Engineer: A methionine on a strand of Immunity protein 22, from Flavobacteriaceae, lies where the CDR1 and CDR3 loops of a nanobody binder both reach it.

The target sequence is: MNKFELYWRDLNIGSIVKTYFDMRDFGIISYKFDYLAEPSENKHLADFIKHSIRSSILIEEGDEEENAESAEIEEREFLDLINTTDWYLINEKGERKIILCPMFHEDDGITWMIDMKAAQS

The starting binder is: QVKLQESGGGLVQPGESLTLSCAVSVRSGIVFSLGWYRQAPGKQREMVASITGARFIQYLDSVKGRFTVSRDNTKNTVKLQMNSLKPEDTAIYYCNAIILRLSRFYPYWGQGTQVTVSS

Predicted structure:
């Protein structure tokens, strides 16, 4: 299953197409998804996506001092989007799977925290 | 820097109770998830209980109804109330924290506290 629809509550954020990405370095495996987000109809949600992209850029470019502090402060304004189970994926079979705190990247990438129970088993 | 300090382990009789506590000290970032794992001799480490965000709580099936995880967000403390303890609960219990910082997740582990339920 390589295609998902991303939702927050009743809002369809867009489509995600899983692409193969394998960085096997010292036992670390990362997921990378290309997502095709539609423009958000919710300003707070749109601002969160911008924040997430900005944060990803700050980490990758190493511009960490004052810009990182402002981004960390900004991050706390989105706790309602971070600390929630309202994000989920719907696969091609219509099956719903809750995901935790999706993170958005500059090159149409998306990552998310997997369910702790599913990660264990 | 993130520091985890567990407390509350010990030796008890079957049917007794223990409360584990873990104080989490975080300099930057958001404490996204707090939880407890355990590892018995000869077994893999397993998730016992976790709290993600304010309300996403999960338990290992064998401890449901006996164990209760709780979180004090003002002190970044997680507790595990363990009731009706059985010899099968004997293990080293580890506190786990997942810190969110700048859209990345960072796991941290405590050093563990021993829980022994005599047979």
């Amino acid at each position: 299953m390589n295609k998902f629809e991303l939702y927050w509550r009743d809002l369809n954020i867009g489509s995600i197409v899983k692409t193969y990405f394998d960085m096997r370095d010292f036992g670390i495996i990362s997921y990378k998804f290309d997502y095709l987000a539609e423009p958000s109809e919710n300003k707070h949600l749109a601002d969160f996506i911008k924040h997430s992209i900005r944060s990803s850029i700050l980490i990758e470019e190493g511009d960490e001092e004052e810009n990182a502090e402002s981004a960390e402060i900004e991050e706390r304004e989105f706790l309602d989007l971070i600390n929630t189970t309202d994000w989920y994926l719907i696969n091609e079979k219509g099956e719903r799977k809750i995901i935790l705190c999706p993170m958005f990247h500059e090159d149409d990438g998306i990552t998310w925290m997997i369910d702790m129970k599913a990660a264990q088993s | 820097q993130v520091k985890l300090q567990e407390s509350g382990g010990g030796l008890v009789q079957p049917g007794e109770s223990l409360t584990l506590s873990c104080a989490v000290s975080v300099r930057s970032g958001i404490v996204f998830s707090l939880g407890w794992y355990r590892q018995a001799p000869g077994k893999q480490r397993e998730m016992v209980a976790s709290i993600t965000g304010a309300r996403f709580i999960q338990y290992l099936d064998s401890v449901k109804g006996r164990f209760t995880v709780s979180r004090d967000n003002t002190k970044n403390t997680v507790k595990l109330q363990m009731n009706s303890l059985k010899p099968e609960d004997t293990a080293i219990y580890y506190c786990n924290a997942i810190i969110l910082r700048l859209s990345r997740f960072y796991p941290y582990w405590g050093q563990g506290t021993q829980v022994t339920v005599s047979s």

Analyst: The structures and binding effects here may be plausible, but all are computed, not measured. Numbering is sequential along each chain, with no antibody scheme. Each trial starts from the incumbent, the best design so far.

Engineer: The first trial pairs p.Thr52Met in CDR2 with p.Ile98Asn in CDR3. The threonine rests on target Leu100, the isoleucine on target Met116. Which way does predicted affinity shift?

Analyst: Neither way; it is likely about unchanged, and the starting design stays. The methionine reaches target Leu100 and Met116, while the asparagine finds no lasting partner. A gain may offset a loss, but neither change is isolated.

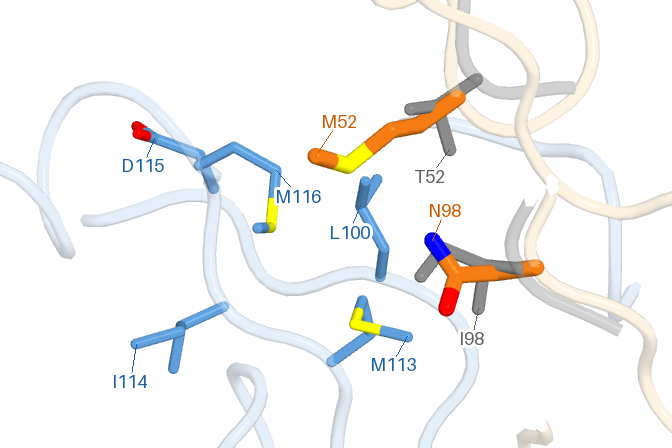
Changes p.Thr52Met and p.Ile98Asn, with old side chains gray, new ones orange, and target residues, including Leu100 and Met116, blue. Each close-up shows one of several predicted models, with close polar atoms joined by dashes; a bond that most other predictions lack is treated as absent in the text.

Engineer: In CDR3, Ser103 touches target Met103 and makes a backbone hydrogen bond to Glu75, while binder Arg104 meets target Ile59 and forms a salt bridge with Glu60. Is binding lower or higher after p.Ser103Tyr with p.Arg104Lys?

Analyst: Lower, by prediction. The variant cannot be placed reliably, so its contacts are unknown. Tyrosine's bulk or lysine's shorter reach could be responsible.

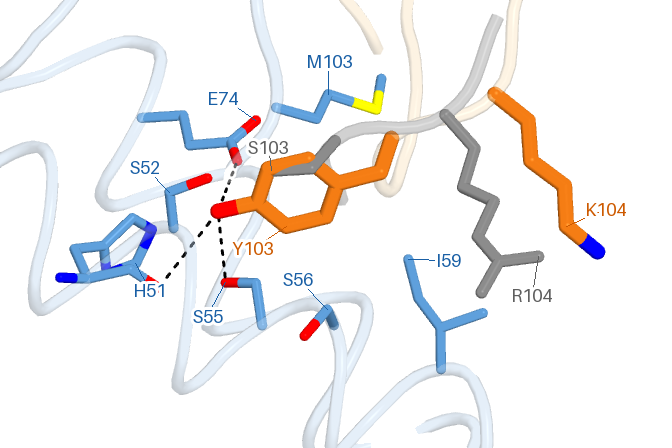
Changes p.Ser103Tyr and p.Arg104Lys near target Ser52, Ile59 and Met103.

Engineer: Ser33 in CDR1 only grazes target Met116. Is p.Ser33Arg likely to make the binder stickier?

Analyst: Yes, it is predicted stickier and becomes the incumbent. Arginine lies against target Met113, probably because it spans a gap serine cannot. Binder Ala54 also gains target Asn83 and Thr84, though binder Ile30, Thr52 and Ile98 lose some packing.

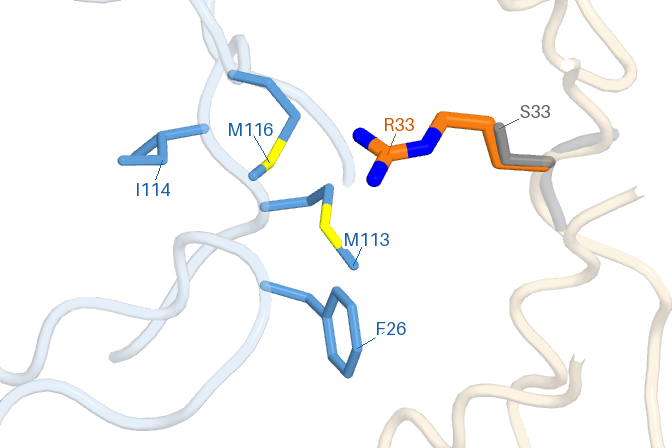
Change p.Ser33Arg with target Phe26, Met113, Ile114 and Met116.

Engineer: Gly29 in CDR1 makes a backbone hydrogen bond to target Arg76. Is the p.Gly29Asp variant stronger or weaker than the incumbent?

Analyst: Far weaker in the prediction, with no dependable bound arrangement. An acid near arginine looks attractive, but the loop may not accommodate this one. There are no contacts to settle the cause.

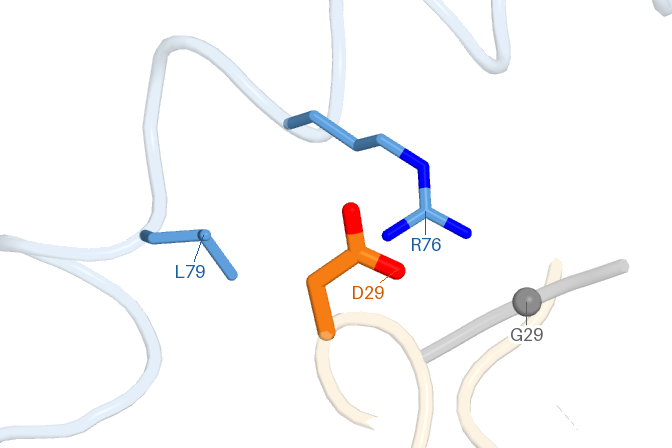
Change p.Gly29Asp laid onto the earlier design's pose, near target Arg76 and Leu79.

Engineer: Leu102 in CDR3 sits against target Ile59, Ala68, Ala71 and Glu72, with a backbone hydrogen bond to Glu75. Which way does p.Leu102Phe move affinity?

Analyst: Downward; predicted affinity drops. The ring keeps target Ile59, Ala68 and Ala71 and adds Glu64, but loses Glu72 and the bond to Glu75. Binder Arg101 also stops packing against target Glu72. The larger side chain seems to displace the loop in this setting.

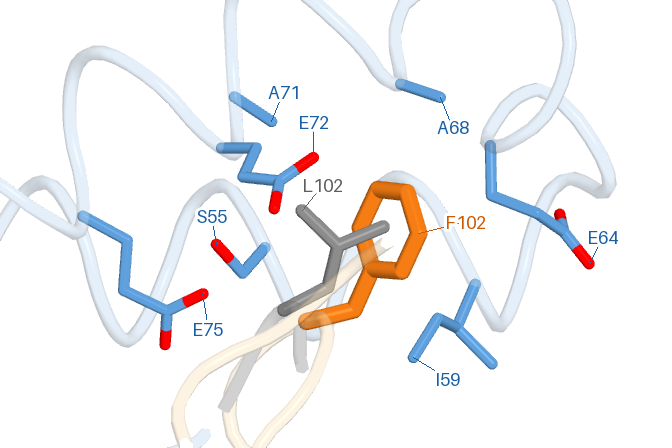
Change p.Leu102Phe among target Ile59, Glu64, Ala68 and Ala71.

Engineer: Binder Ser103 still has target Met103 and its backbone bond to Glu75. Is binding lower or higher after p.Ser103Pro?

Analyst: Much lower, as modelled, and no trustworthy pose emerges. Proline lacks a backbone NH and restricts the chain's shape, and either feature could disrupt this part of CDR3.

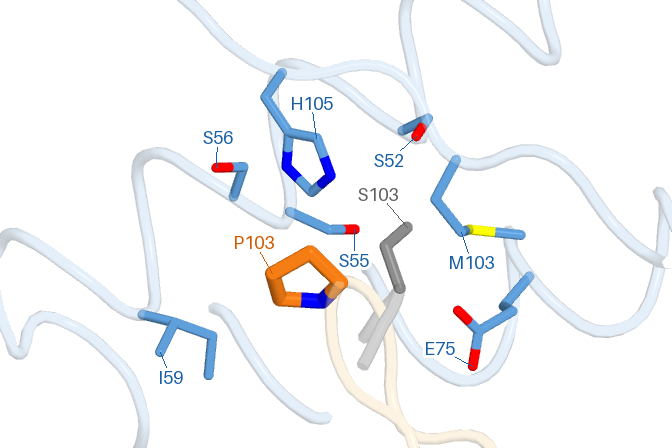
Change p.Ser103Pro laid onto the earlier design's pose, near target Glu75 and Met103.

Engineer: Back at binder Gly29, bonded through its backbone to target Arg76, is p.Gly29Phe likely to make the binder stickier?

Analyst: No, it is expected to be far less sticky. Its placement is uncertain, so crowding by the rigid ring is only a guess.

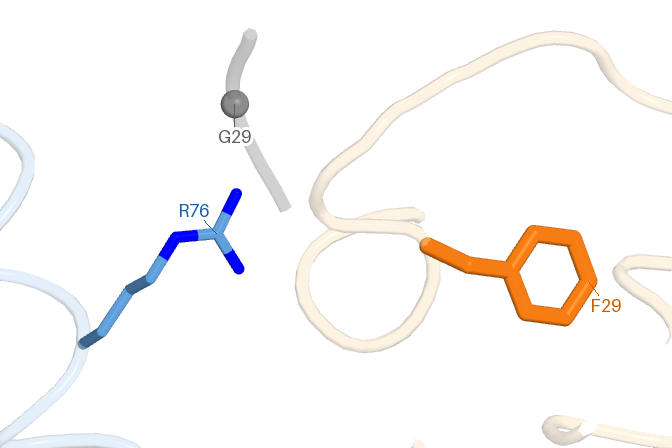
Change p.Gly29Phe laid onto the earlier design's pose, beside target Arg76.

Engineer: The change p.Gly29Gln replaces that same glycine at target Arg76. Is this variant stronger or weaker than the incumbent?

Analyst: Neither; it is predicted about on par, so glycine stays. The backbone bond survives, binder Ser28 hydrogen-bonds to target Glu72, and binder Ile30 regains target Arg76. Glycine is therefore not essential. Perhaps a flexible, neutral side chain fits where aspartate and phenylalanine do not.

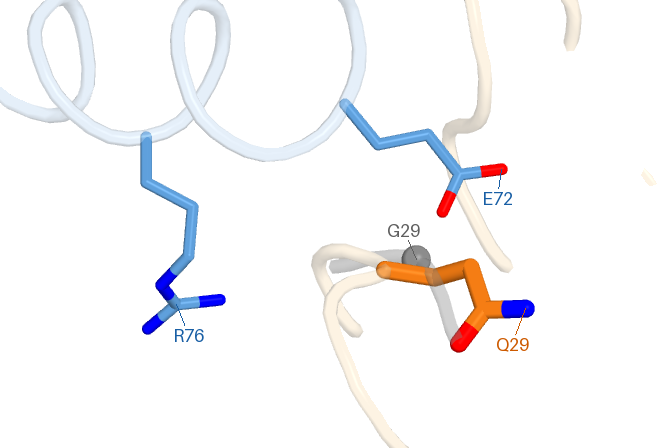
Change p.Gly29Gln with target Glu72 and Arg76.

Engineer: Phe32 in CDR1 covers target Ile82, Leu100, Cys101 and Met113, while Tyr59 in CDR2 just brushes target Lys117. In which direction do p.Phe32Thr and p.Tyr59His together shift affinity?

Analyst: Upward, by prediction, and both are carried forward. Threonine keeps only target Met113, and histidine makes a backbone hydrogen bond to Lys117. Binder Arg33 now bonds to the backbone of target Ile114, and binder Thr52 and Leu102 gain target Leu100 and Leu58 respectively, while binder Ala54 and Arg101 lose packing. The interface appears to resettle, though neither change can take the credit alone.

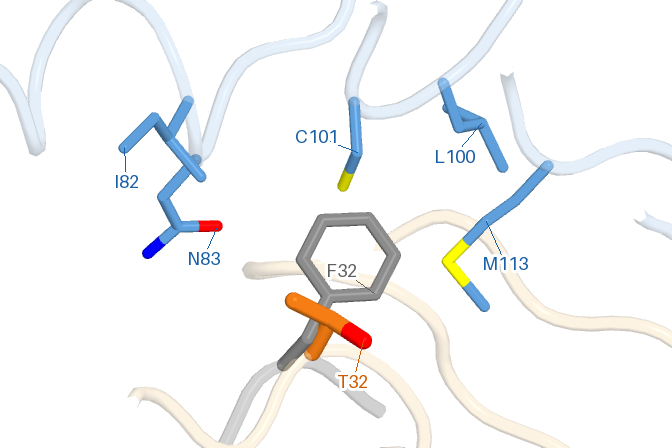
Change p.Phe32Thr with target Ile82, Leu100, Cys101 and Met113.

Engineer: Phe105 in CDR3 nestles among target Ile28, Cys101, Met103, Thr111 and Met113. Is binding lower or higher after p.Phe105Leu?

Analyst: Predicted binding is lower. Leucine retains only target Met113, and binder Arg33 loses target Met116. New contacts at binder Leu102 and Ser103 do not compensate. This largely nonpolar strand surface probably needs the breadth of a ring.

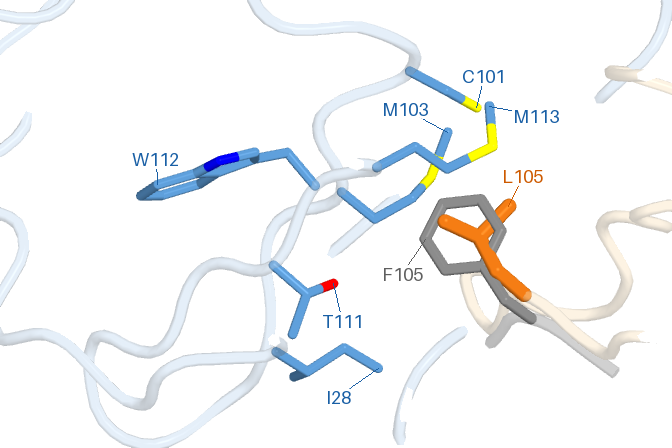
Change p.Phe105Leu among target Ile28, Cys101, Met103, Thr111 and Met113.

Engineer: Gly53 in CDR2 hardly reaches target Asn83. Is p.Gly53Tyr likely to make the binder stickier?

Analyst: No, it is predicted less sticky. Tyrosine and binder Ala54 both settle against target Asn83, but binder His59 loses its bond to target Lys117, and binder Leu102 leaves target Ser55. The local gain may cost fit elsewhere.

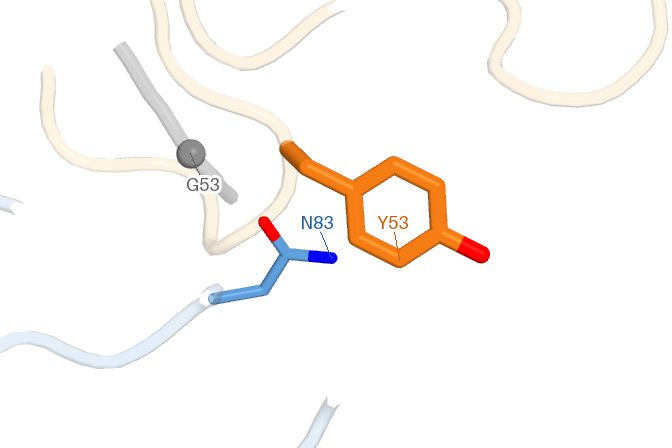
Change p.Gly53Tyr beside target Asn83.

Engineer: Binder Thr32 touches target Met113. Is the p.Thr32Lys variant stronger or weaker than the incumbent?

Analyst: Weaker, as computed. Lysine keeps target Met113, adds Ile82 and Cys101, and hydrogen-bonds to Asn83, so the contacts alone do not explain it. Burying a charge among nonpolar residues may cost more than the packing returns.

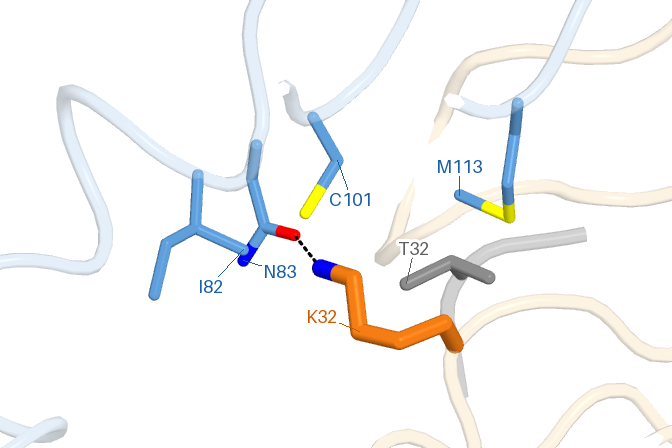
Change p.Thr32Lys with target Ile82, Asn83, Cys101 and Met113.

Engineer: Binder Thr52 contacts target Leu100 and Met113. The binder's own Leu100, in CDR3, lies on target Ile82 and Met103. Which way does affinity go with p.Thr52Gln and p.Leu100Asn?

Analyst: Sharply downward in the prediction, without a credible bound structure. Putting polar asparagine on a greasy patch is a plausible cause, but the glutamine may contribute too.

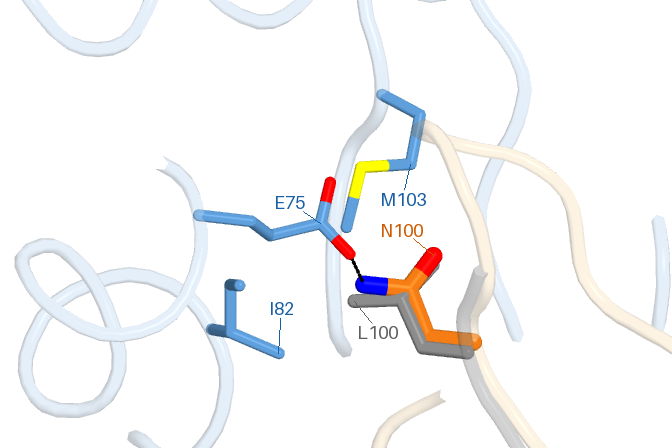
Change p.Leu100Asn with target Glu75, Ile82 and Met103.

Engineer: Binder Leu102 now sits against target Ser55, Leu58 and Ala68. Is binding lower or higher after p.Leu102Phe on this incumbent?

Analyst: Higher, by prediction, and the change is kept. The ring meets target Leu58, Ile59, Glu60 and Asn67, while binder Ile30 gains target Glu74 and binder Ile98 gains target Phe26. The same change was unfavorable before p.Phe32Thr and p.Tyr59His, which probably reposition the loop so that a ring fits.

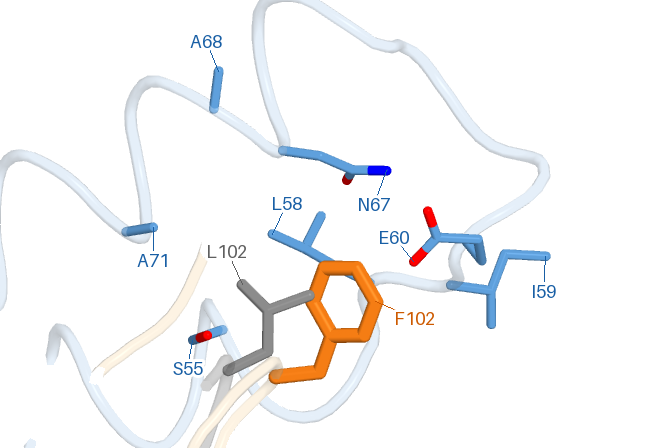
Change p.Leu102Phe among target Leu58, Ile59, Glu60 and Asn67.

Engineer: Binder Arg104 now hydrogen-bonds to the backbone of target Ser56 and Leu58. Is p.Arg104Val likely to make the binder stickier?

Analyst: No, it is modelled as far less sticky. Valine touches target Ile59, but its side chain cannot donate hydrogen bonds, and binder Arg101 and Phe102 both lose target Glu60. Arginine probably anchors the loop to carbonyls at the end of the target helix.

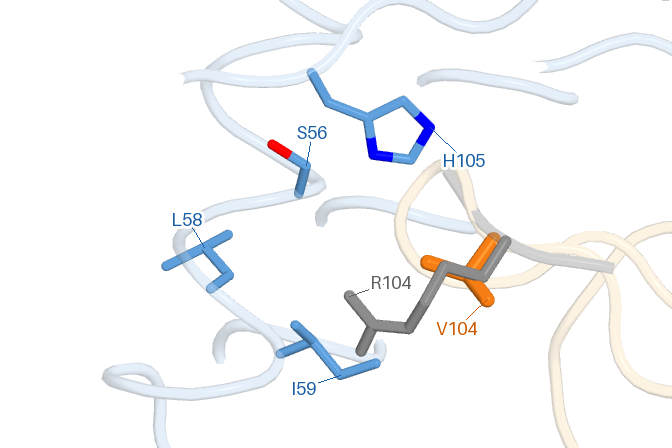
Change p.Arg104Val with target Ser56, Leu58 and Ile59.

Engineer: Binder His59 at this point only skims target Lys117. Is the p.His59Val variant stronger or weaker than the incumbent?

Analyst: Neither; predicted binding is similar, and histidine stays. Valine's contact is equally marginal, and binder Lys64 comes near the like charge of target Lys117. This side chain seems to contribute little here.

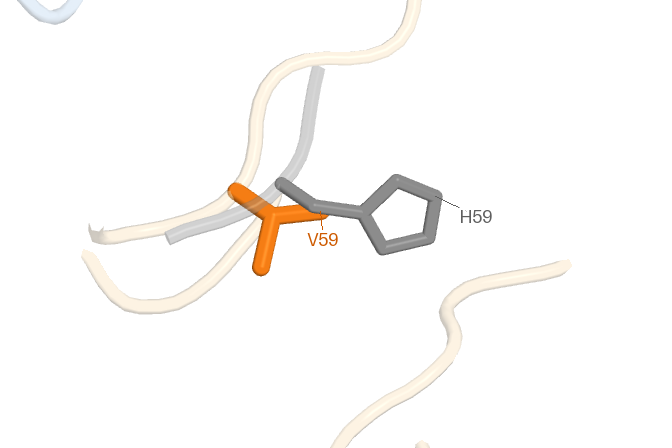
Change p.His59Val, with no target residue close enough to be drawn.

Engineer: Pro107 in CDR3 leans on target Phe26. In which direction does p.Pro107Tyr shift affinity?

Analyst: Downward, according to the prediction. Tyrosine scarcely meets target Phe26, and binder Ile98 loses that ring too. Compact, rigid proline may hold the loop in a shape that serves both contacts.

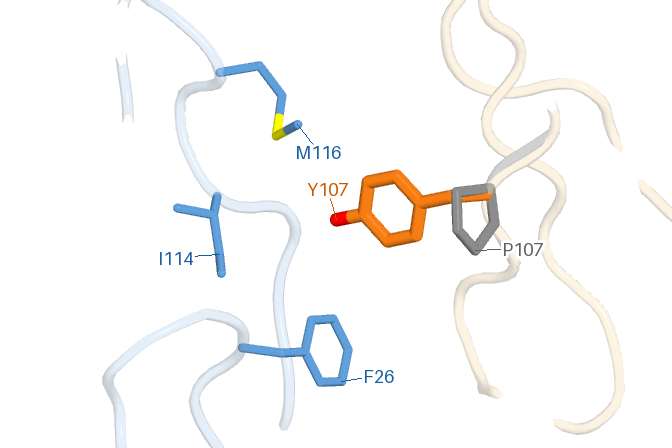
Change p.Pro107Tyr with target Phe26, Ile114 and Met116.

Engineer: Binder Ser103 now hydrogen-bonds to the side chain and backbone of target Ser52, touches Ser56 and Met103, and makes a backbone bond to His105. Is binding lower or higher after p.Ser103Gln?

Analyst: Predicted binding is much lower. Glutamine bonds to target Ser52, His105 and the backbone of Phe104, and packs more widely. Yet despite gains at binder residues 29 to 31, binder Thr32 loses target Met113, binder Arg33 its bond to target Phe26, and binder Arg101 its salt bridge with target Glu60. The longer side chain may lever the binder out of position.

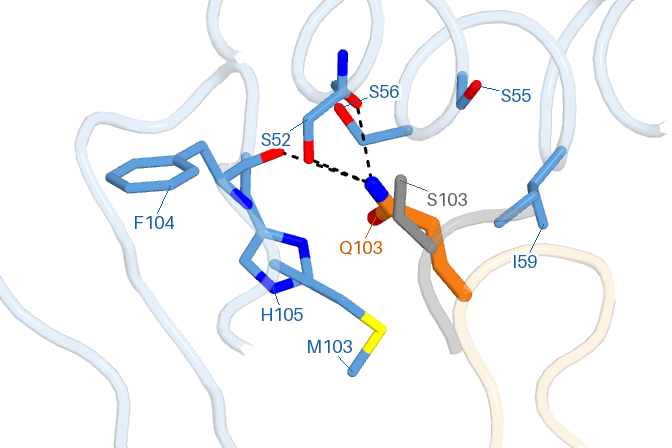
Change p.Ser103Gln among target Ser52, Ser56, Met103, Phe104 and His105.

Engineer: Which design is best overall?

Analyst: The one carrying p.Phe32Thr, p.Ser33Arg, p.Tyr59His and p.Leu102Phe. It is predicted to bind far better than the start, with moderate confidence in its interface.

Its sequence is: QVKLQESGGGLVQPGESLTLSCAVSVRSGIVTRLGWYRQAPGKQREMVASITGARFIQHLDSVKGRFTVSRDNTKNTVKLQMNSLKPEDTAIYYCNAIILRFSRFYPYWGQGTQVTVSS

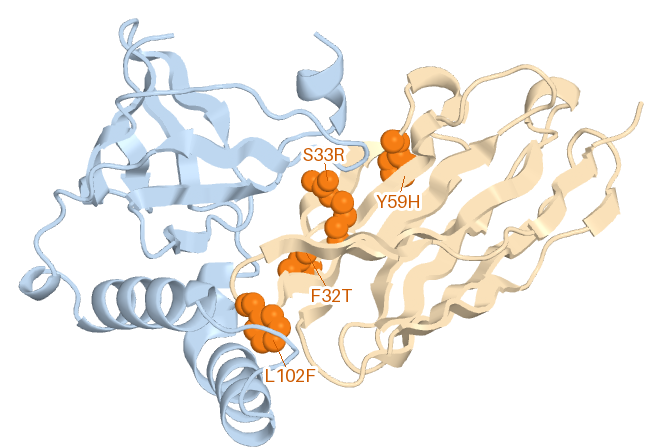
The whole final complex, with the target pale blue, the binder pale orange, and side chains that differ from the start as orange spheres.

Engineer: What does this target want from a binder?

Analyst: The predictions favor a closely fitted CDR3: small, polar Ser103 beside target Ser52, Arg104 bonding to the target backbone, aromatic Phe105 across the strands, and compact Pro107 at target Phe26. Binder Arg101 pairs with target Glu60, and binder position 100 probably needs to stay nonpolar. In CDR1, they favor long Arg33 over target Met113. Binder Phe102 suits the patch around target Leu58, but only in the design that already has Thr32 and His59.

They disfavor aspartate or phenylalanine at binder position 29, lysine at 32, tyrosine at 53 or 107, proline or glutamine at 103, valine at 104 and leucine at 105. Extra local contacts tend not to help when they cost the surrounding hydrogen bonds and packing.